# Designing a minibinder against a Leptospira carrier domain

The binder covered a largely helical surface of a carrier domain-containing protein from Leptospira, where exposed hydrophobic side chains lay among polar and acidic ones. It was a 79-residue minibinder that approached this surface with its first, second and fourth helices.

Target sequence: MNETSLMDLRQEIGELVSRVIREGNGREVLVPQDVRLVQQGYLDSISFVNLILIIQEKYNISIDISDLQEDNFGSVSEISNFVLMSKRSQEDPTGKDRFGEN

Starting binder sequence: MSEKERIKERLRRLRERYGEEKFRKAAALLGAMLRSMGVSDEVLEEFKRKLKRAIEEGDDEEFIEVMAEQFEKLLEAEQ

Computed backbone of the complex, before any changes:
């Protein structure tokens, strides 16, 4: 169950990364799950920040500075793990809290 | 146009698109990336201090300037 959802996230986030790369240089690139996106040259640093902004909006999550004290955002796999844990810690009220505050 | 000015323009567009709150959180991701590249805690604390000061003073251009300086260094290392 958790592994199935994580695999879905890894695929979705990997596709987002490929899209960001294509917007930057016009090439279709398959991105391995564990590569260091910036350090290994898949994204420049601004494109990486753009990717994270897209992810926060798509999954309706908020990344706090305390979440970033660990090195958790270098690869598709690490980002996917963080997104999954972020949604579970919030028990899924985040998407519904824009108006009603349930 | 200089490389730094191109970086600043890209950053302004991100701020306009996503809003101040989400943009500020993205700046914290830059700090995490610098740590993973082996940047010292002293450098990270100075970066955070400059960003905090810019926010407190409402100086949006200084915030962008501080960000662009770090991104310029990261882009240079990617060459």
């Amino acid at each position: 169950m958790n592994e199935t959802s994580l695999m879905d996230l890894r695929q979705e986030i990997g596709e987002l990364v490929s899209r960001v790369i294509r917007e930057g240089n016009g090439r279709e690139v398959l991105v391995p799950q564990d590569v260091r996106l910036v350090q290994q040259g898949y994204l420049d640093s601004i494109s990486f920040v753009n990717l994270i902004l897209i992810i926060q909006e798509k999954y309706n999550i908020s990344i706090d500075i305390s979440d970033l004290q660990e090195d958790n955002f270098g690869s598709v796999s690490e980002i996917s793990n963080f997104v999954l844990m972020s949604k579970r810690s919030q028990e899924d009220p985040t998407g519904k809290d824009r108006f009603g505050e349930n | 146009m200089s490389e730094k000015e191109r970086i600043k323009e890209r950053l302004r567009r991100l701020r306009e698109r996503y809003g101040e709150e989400k943009f500020r959180k993205a700046a914290a991701l830059l700090g995490a990336m610098l740590r993973s590249m082996g940047v010292s805690d002293e450098v990270l604390e100075e970066f955070k201090r400059k960003l905090k000061r810019a926010i407190e003073e409402g100086d949006d251009e200084e915030f962008i300037e501080v960000m662009a300086e770090q991104f310029e260094k990261l882009l240079e290392a990617e060459q």

All structures here were predicted, and every verdict on binding was computed from them rather than measured.

## The edges of the interface and the helix 1 contact

Round 1 tested L75K on binder helix 4, where Leu75 packed against the target's Asp44. The mutation was predicted to be neutral, and the starting sequence remained the best design so far. Lysine only grazed Asp44, so the opposite charges apparently formed no useful pair.

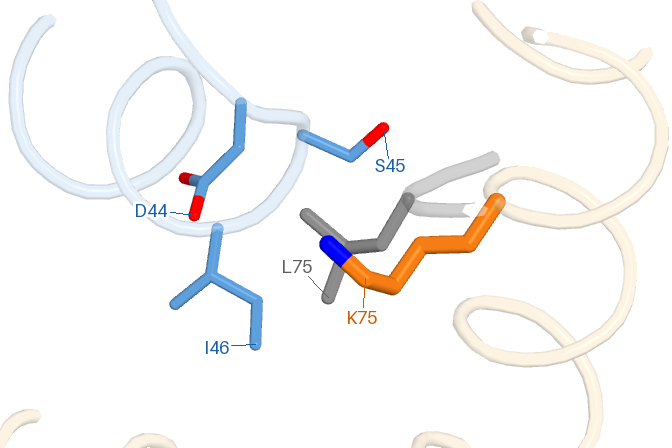
L75K beside target Asp44, Ser45 and Ile46, with the old side chain in gray, the new one in orange and target residues in blue. Throughout, dashed lines are the polar contacts of just the one model drawn; the description keeps to bonds found in a majority of the models.

In round 2, A32L enlarged a helix 2 alanine that rested on the target's Leu68. The variant performed about equally in silico and was not kept. Leucine reached both Leu68 and Gln69 of the target, but the added contact brought no evident benefit.

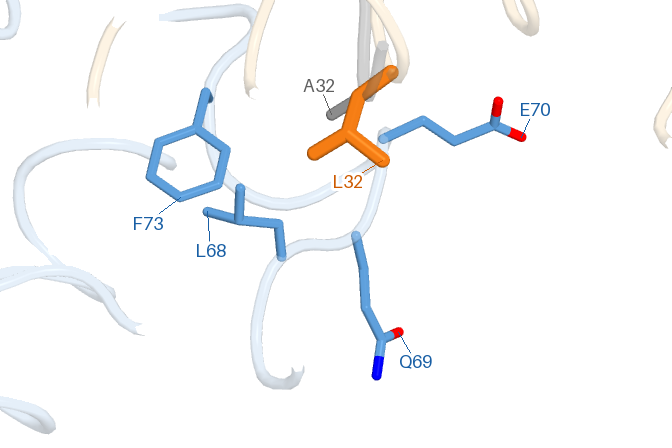
A32L near target Leu68 and Gln69.

Round 3 made L14D on helix 1, replacing a leucine that lay against target Asn50 and Leu53. This was computed to be unfavorable. No reliable binding arrangement emerged, plausibly because a carboxylate is costly to bury beside a hydrophobic side chain.

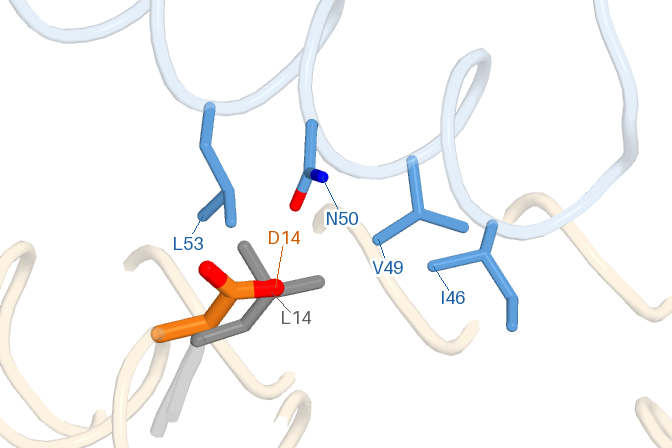
L14D near target Asn50 and Leu53.

L74F, in round 4, altered a helix 4 leucine that packed on the target's Ser45. Predicted binding was essentially unchanged. Phenylalanine only brushed Ser45. Binder Tyr18 gained contact with target Glu57, while binder Met33 and Phe71 lost target Ser45 and Val49, respectively, so gains and losses may have cancelled.

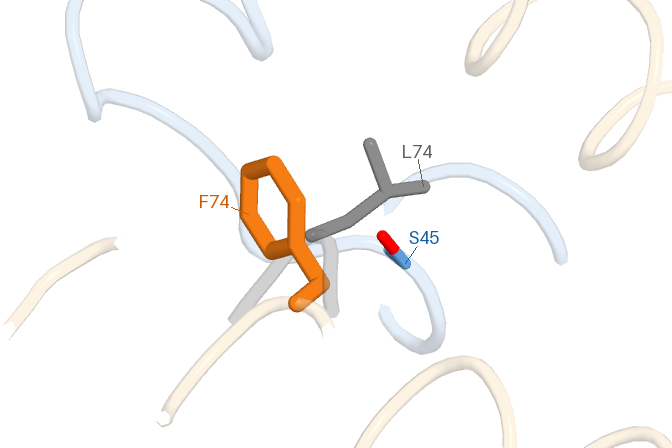
L74F beside target Ser45.

Round 5 introduced K25R on helix 2, where the lysine donated a hydrogen bond to the target's Ser62. The exchange was predicted to be neutral. Arginine kept the charge but only skimmed target Ser62 and Ile63, suggesting that the hydrogen bond had contributed little.

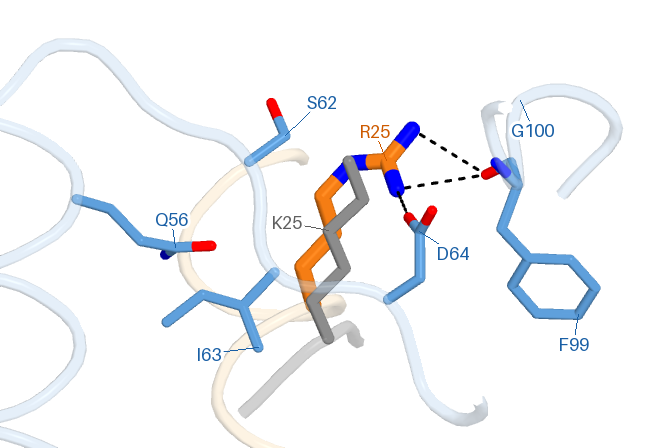
K25R near target Ser62 and Ile63.

Round 6 returned to the binder leucine against target Ser45 with L74H. The variant matched the starting design in silico. Histidine made no consistent target contact, and binder Leu75 took up packing on Ser45. With two replacements tolerated, position 74 appeared to be peripheral.

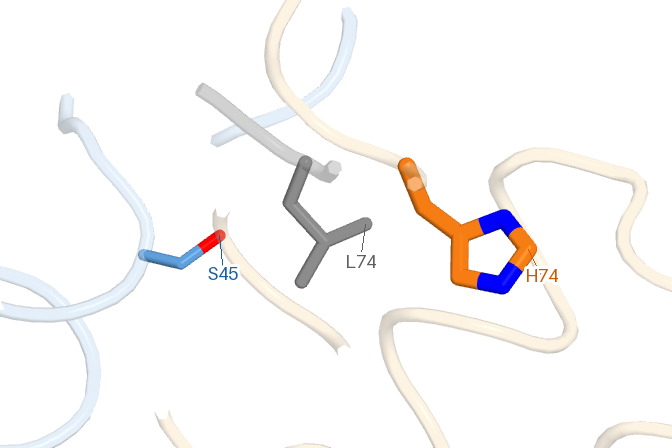
L74H beside target Ser45.

## The surface around target Asn50 and Leu53

Round 7 combined L14V, Y18R and F23L. Binder Leu14 packed on target Asn50 and Leu53, while binder Tyr18 lay against Leu53 and Phe23 just reached it. Together the mutations were computed to make little difference, and none was kept. Val14 made only faint contacts and Leu23 no steady ones, whereas Arg18 packed on target Leu53 and Ile54 and formed a salt bridge with Glu57. That charge pair may have offset weaker packing, although the effects could not be separated.

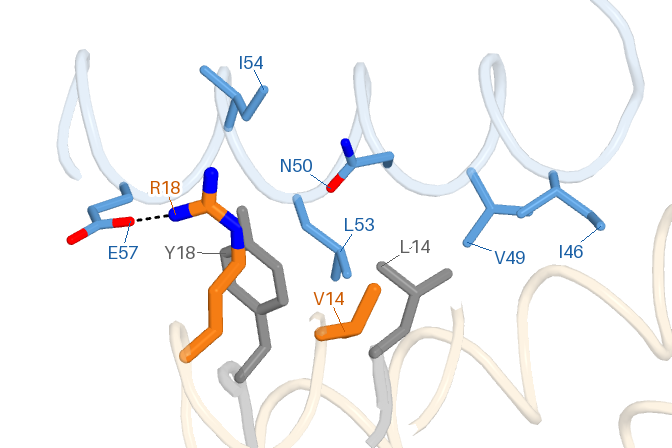
Y18R and L14V near target Asn50, Leu53, Ile54 and Glu57.

Round 8 brought together R10M, L14N and F71W. On helix 1, Arg10 formed a salt bridge with target Asp44, packed on Ile46 and hydrogen-bonded to Ser47, and Leu14 covered target Asn50 and Leu53. On helix 4, Phe71 lay over target Ser45, Ile46 and Val49. The variant was predicted to bind worse and could not be placed on the target with confidence. Removing the charge, making a packing residue polar or enlarging the ring could each have contributed.

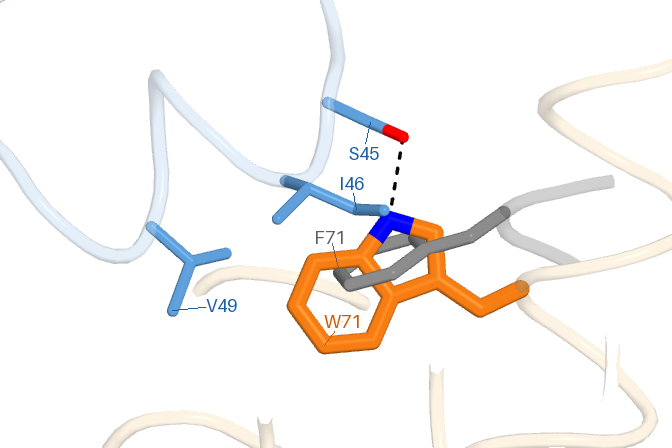
F71W near target Ser45, Ile46 and Val49.

In round 9, K22H changed a helix 2 lysine that lightly touched target Leu53, Gln56 and Glu57. It outperformed the starting design in silico by a wide margin and became the best design so far. His22 hydrogen-bonded to target Asn50 and packed on Leu53, and the binder shifted on the surface. Binder Arg17 and Tyr18 now engaged target Glu23, and binder Lys25 took up packing on Leu53 as Tyr18 and Ala26 gave it up. Binder Ala28 also left target Ile65. A compact ring offering both a polar nitrogen and a flat face probably suited this mixed surface, though the shift may have supplied part of the gain.

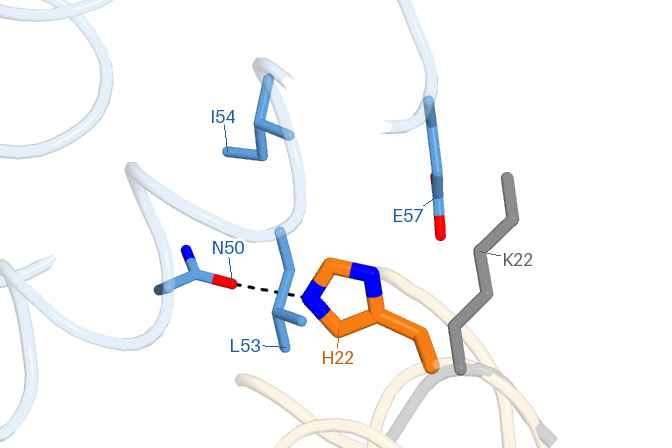
K22H near target Asn50 and Leu53, with the old binder laid onto the new pose.

## Helices 2 and 4 along the target surface

Round 10 added F23L, A32G and S36A, all on helix 2. Binder Phe23 had no steady partner on the target, while Ala32 and Ser36 grazed target Ile65. The combination was predicted to be beneficial, and all three mutations were carried forward. Ala36 packed against target Gln69, Gly32 still grazed Ile65, and Leu23 remained without steady contact. Smaller side chains may have let the helix settle more comfortably, but no single mutation could be credited.

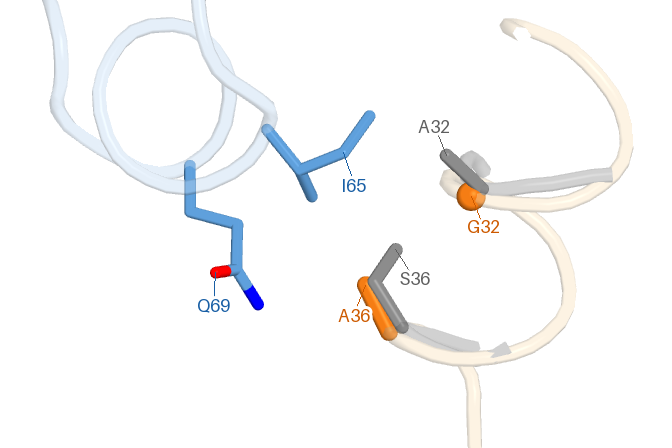
S36A and A32G near target Ile65 and Gln69.

Round 11 tried L75V, shortening a binder leucine that by then packed on target Asp44 and Ile46. The computed effect was negligible. Valine only brushed target Ser45, binder Ala36 lost target Gln69, and binder Glu78 lost its hydrogen bond to Ser45. These contacts therefore seemed dispensable.

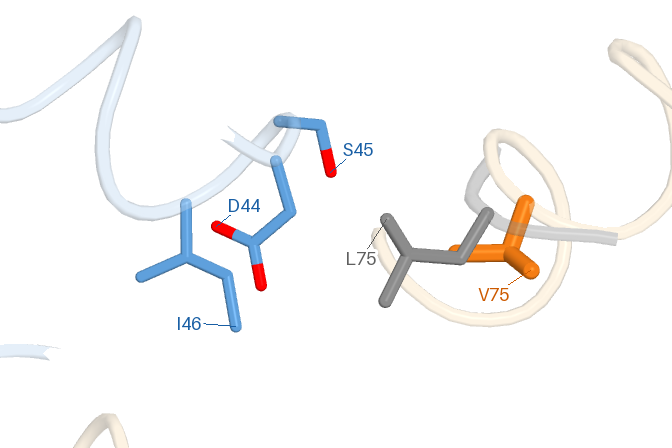
L75V near target Asp44, Ser45 and Ile46.

F71Y, in round 12, added a hydroxyl to the binder ring covering target Ser45, Ile46 and Val49. It was predicted to be neutral and was not adopted. Tyrosine packed on the same residues, probably because it preserved the shape of the ring.

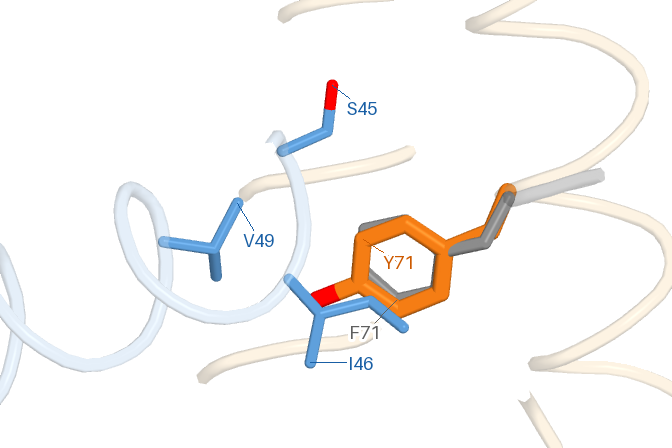
F71Y against target Ser45, Ile46 and Val49.

Round 13 made A77I at a helix 4 position with no consistent target contact. The mutation was computed to be favorable, and the variant became the best design so far. Ile77 also stayed clear of the target, while binder Ala36 and Leu75 lost their packing on target Gln69 and Asp44, respectively. The contacts did not explain the gain, and an effect within the binder itself was only a possibility.

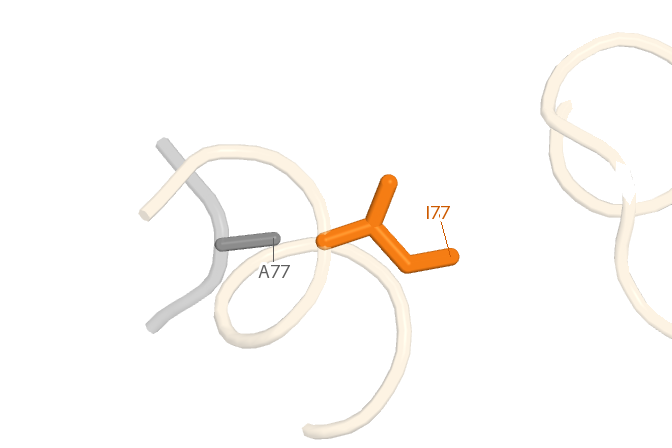
A77I with the old binder laid onto the new pose and no target residue close enough to be drawn.

## The hydrophobic patch and its borders

Round 14 combined R10L, L11F and L29R. Binder Arg10 held target Asp44, Ile46 and Ser47, and its neighbor Leu11 just touched Ile46. On helix 2, Leu29 packed among target Val49, Ile52 and Leu53. The set was predicted to be strongly deleterious, and no dependable pose was found. Losing the salt bridge and pushing a charge into a hydrophobic patch were both plausible causes, as was crowding by Phe11.

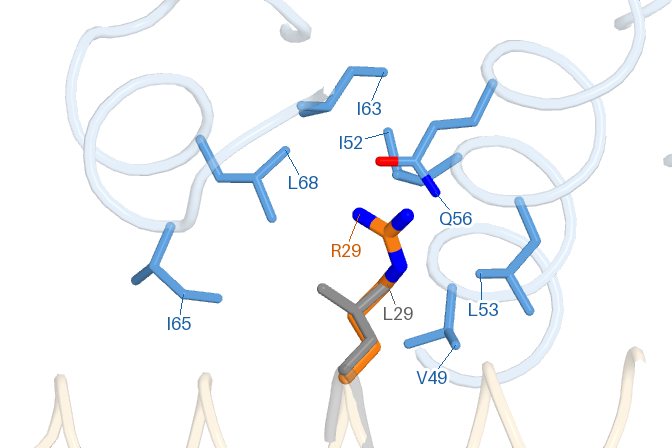
L29R near target Val49, Ile52 and Leu53, with the variant laid onto the earlier design's pose.

In round 15, A26M lengthened a helix 2 alanine that made slight contact with target Val49 and Leu53. The variant drew level in silico and was not retained. Methionine packed on target Val49, Asn50 and Leu53, but binder Leu14 lost Asn50, so one contact may simply have replaced another.

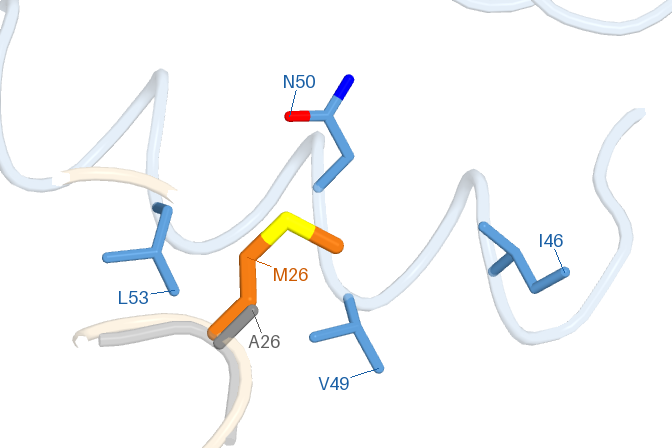
A26M near target Val49, Asn50 and Leu53.

Round 16 tested I7M on helix 1, where isoleucine rested on the target's Ile46. Predicted binding held steady, and the best design so far stood. Methionine kept the contact, suggesting that either hydrophobic shape could serve there.

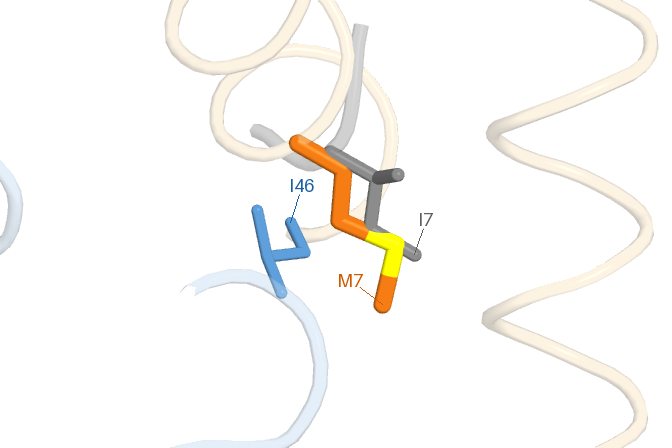
I7M beside target Ile46.

Round 17 introduced G32F at the helix 2 glycine that grazed target Ile65. This was predicted to destabilize the complex severely. Phenylalanine packed on Ile65 and binder Leu74 gained contact with target Ser45, so the contacts alone did not account for the loss. Leucine had been tolerated at position 32 in the starting pose, but the shifted helix may have had too little room for a rigid ring.

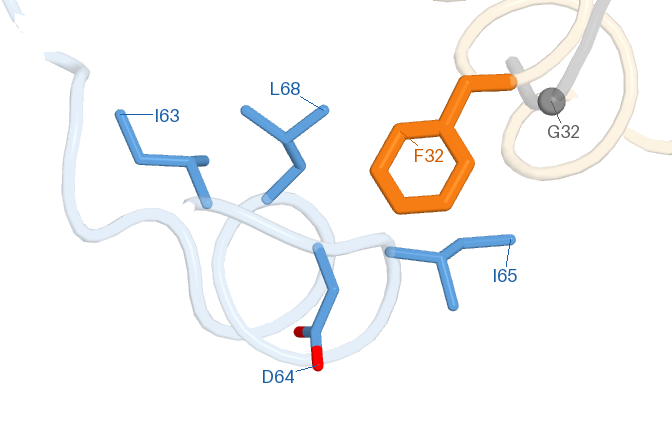
G32F near target Ile65 and Leu68.

Round 18 tested F71W alone, replacing the binder phenylalanine over target Ser45, Ile46 and Val49. It underperformed in silico and was dropped. Tryptophan kept those contacts and even added a hydrogen bond to Ser45. Since tyrosine had been tolerated, the larger double ring was probably a poorer fit.

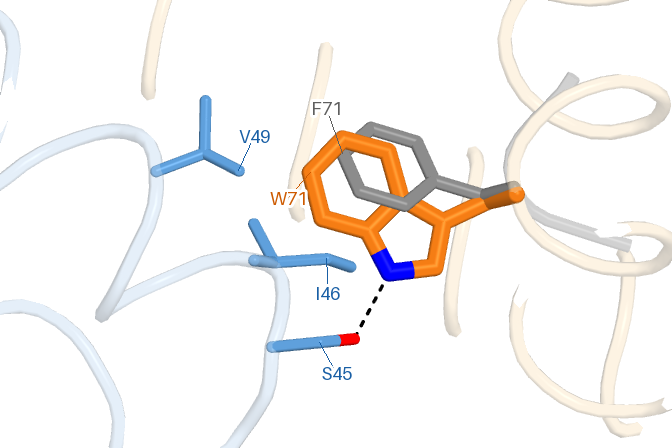
F71W against target Ser45, Ile46 and Val49.

## What the target asked of a binder

The best design overall came from round 13 and carried K22H, F23L, A32G, S36A and A77I. It was predicted to bind far better than the starting design, with a confidently modelled interface.

Final binder sequence: MSEKERIKERLRRLRERYGEEHLRKAAALLGGMLRAMGVSDEVLEEFKRKLKRAIEEGDDEEFIEVMAEQFEKLLEIEQ

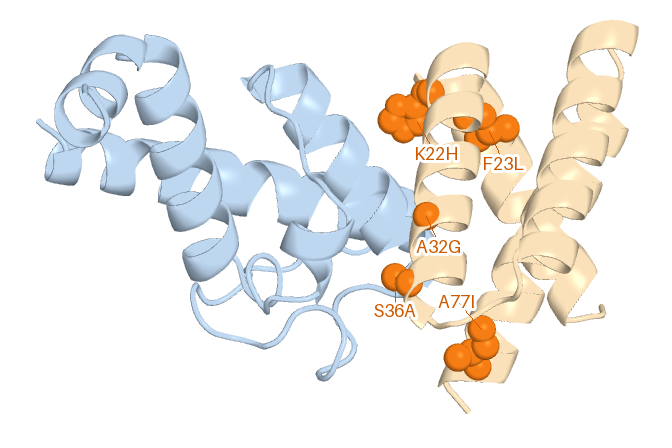
The final complex, with the target in pale blue, the binder in pale orange and side chains that differ from the start as orange spheres.

The predictions favored hydrophobic cover for the target's Ile46, Val49, Ile52 and Leu53. The binder supplied it with isoleucine or methionine at position 7, Leu29, Met33, and phenylalanine or tyrosine at position 71, with Leu14 packing on neighboring target Asn50.

Around this patch, they favored matched polar partners. Binder His22, the source of the clearest single gain, met target Asn50 and Leu53. Binder Arg17 and Tyr18 engaged target Glu23, and binder Arg10 paired with target Asp44 and Ser47, although it was never changed on its own. Binder positions 74 and 75 tolerated the replacements tried, and Ile77 was favored without touching the target.

The predictions argued against aspartate at binder position 14, tryptophan at 71 and, in the shifted pose, phenylalanine at 32. Less directly, they warned against removing Arg10 or placing a charge at 29. Overall, they favored side chains of suitable size and chemistry, and added contacts alone did not ensure better predicted binding.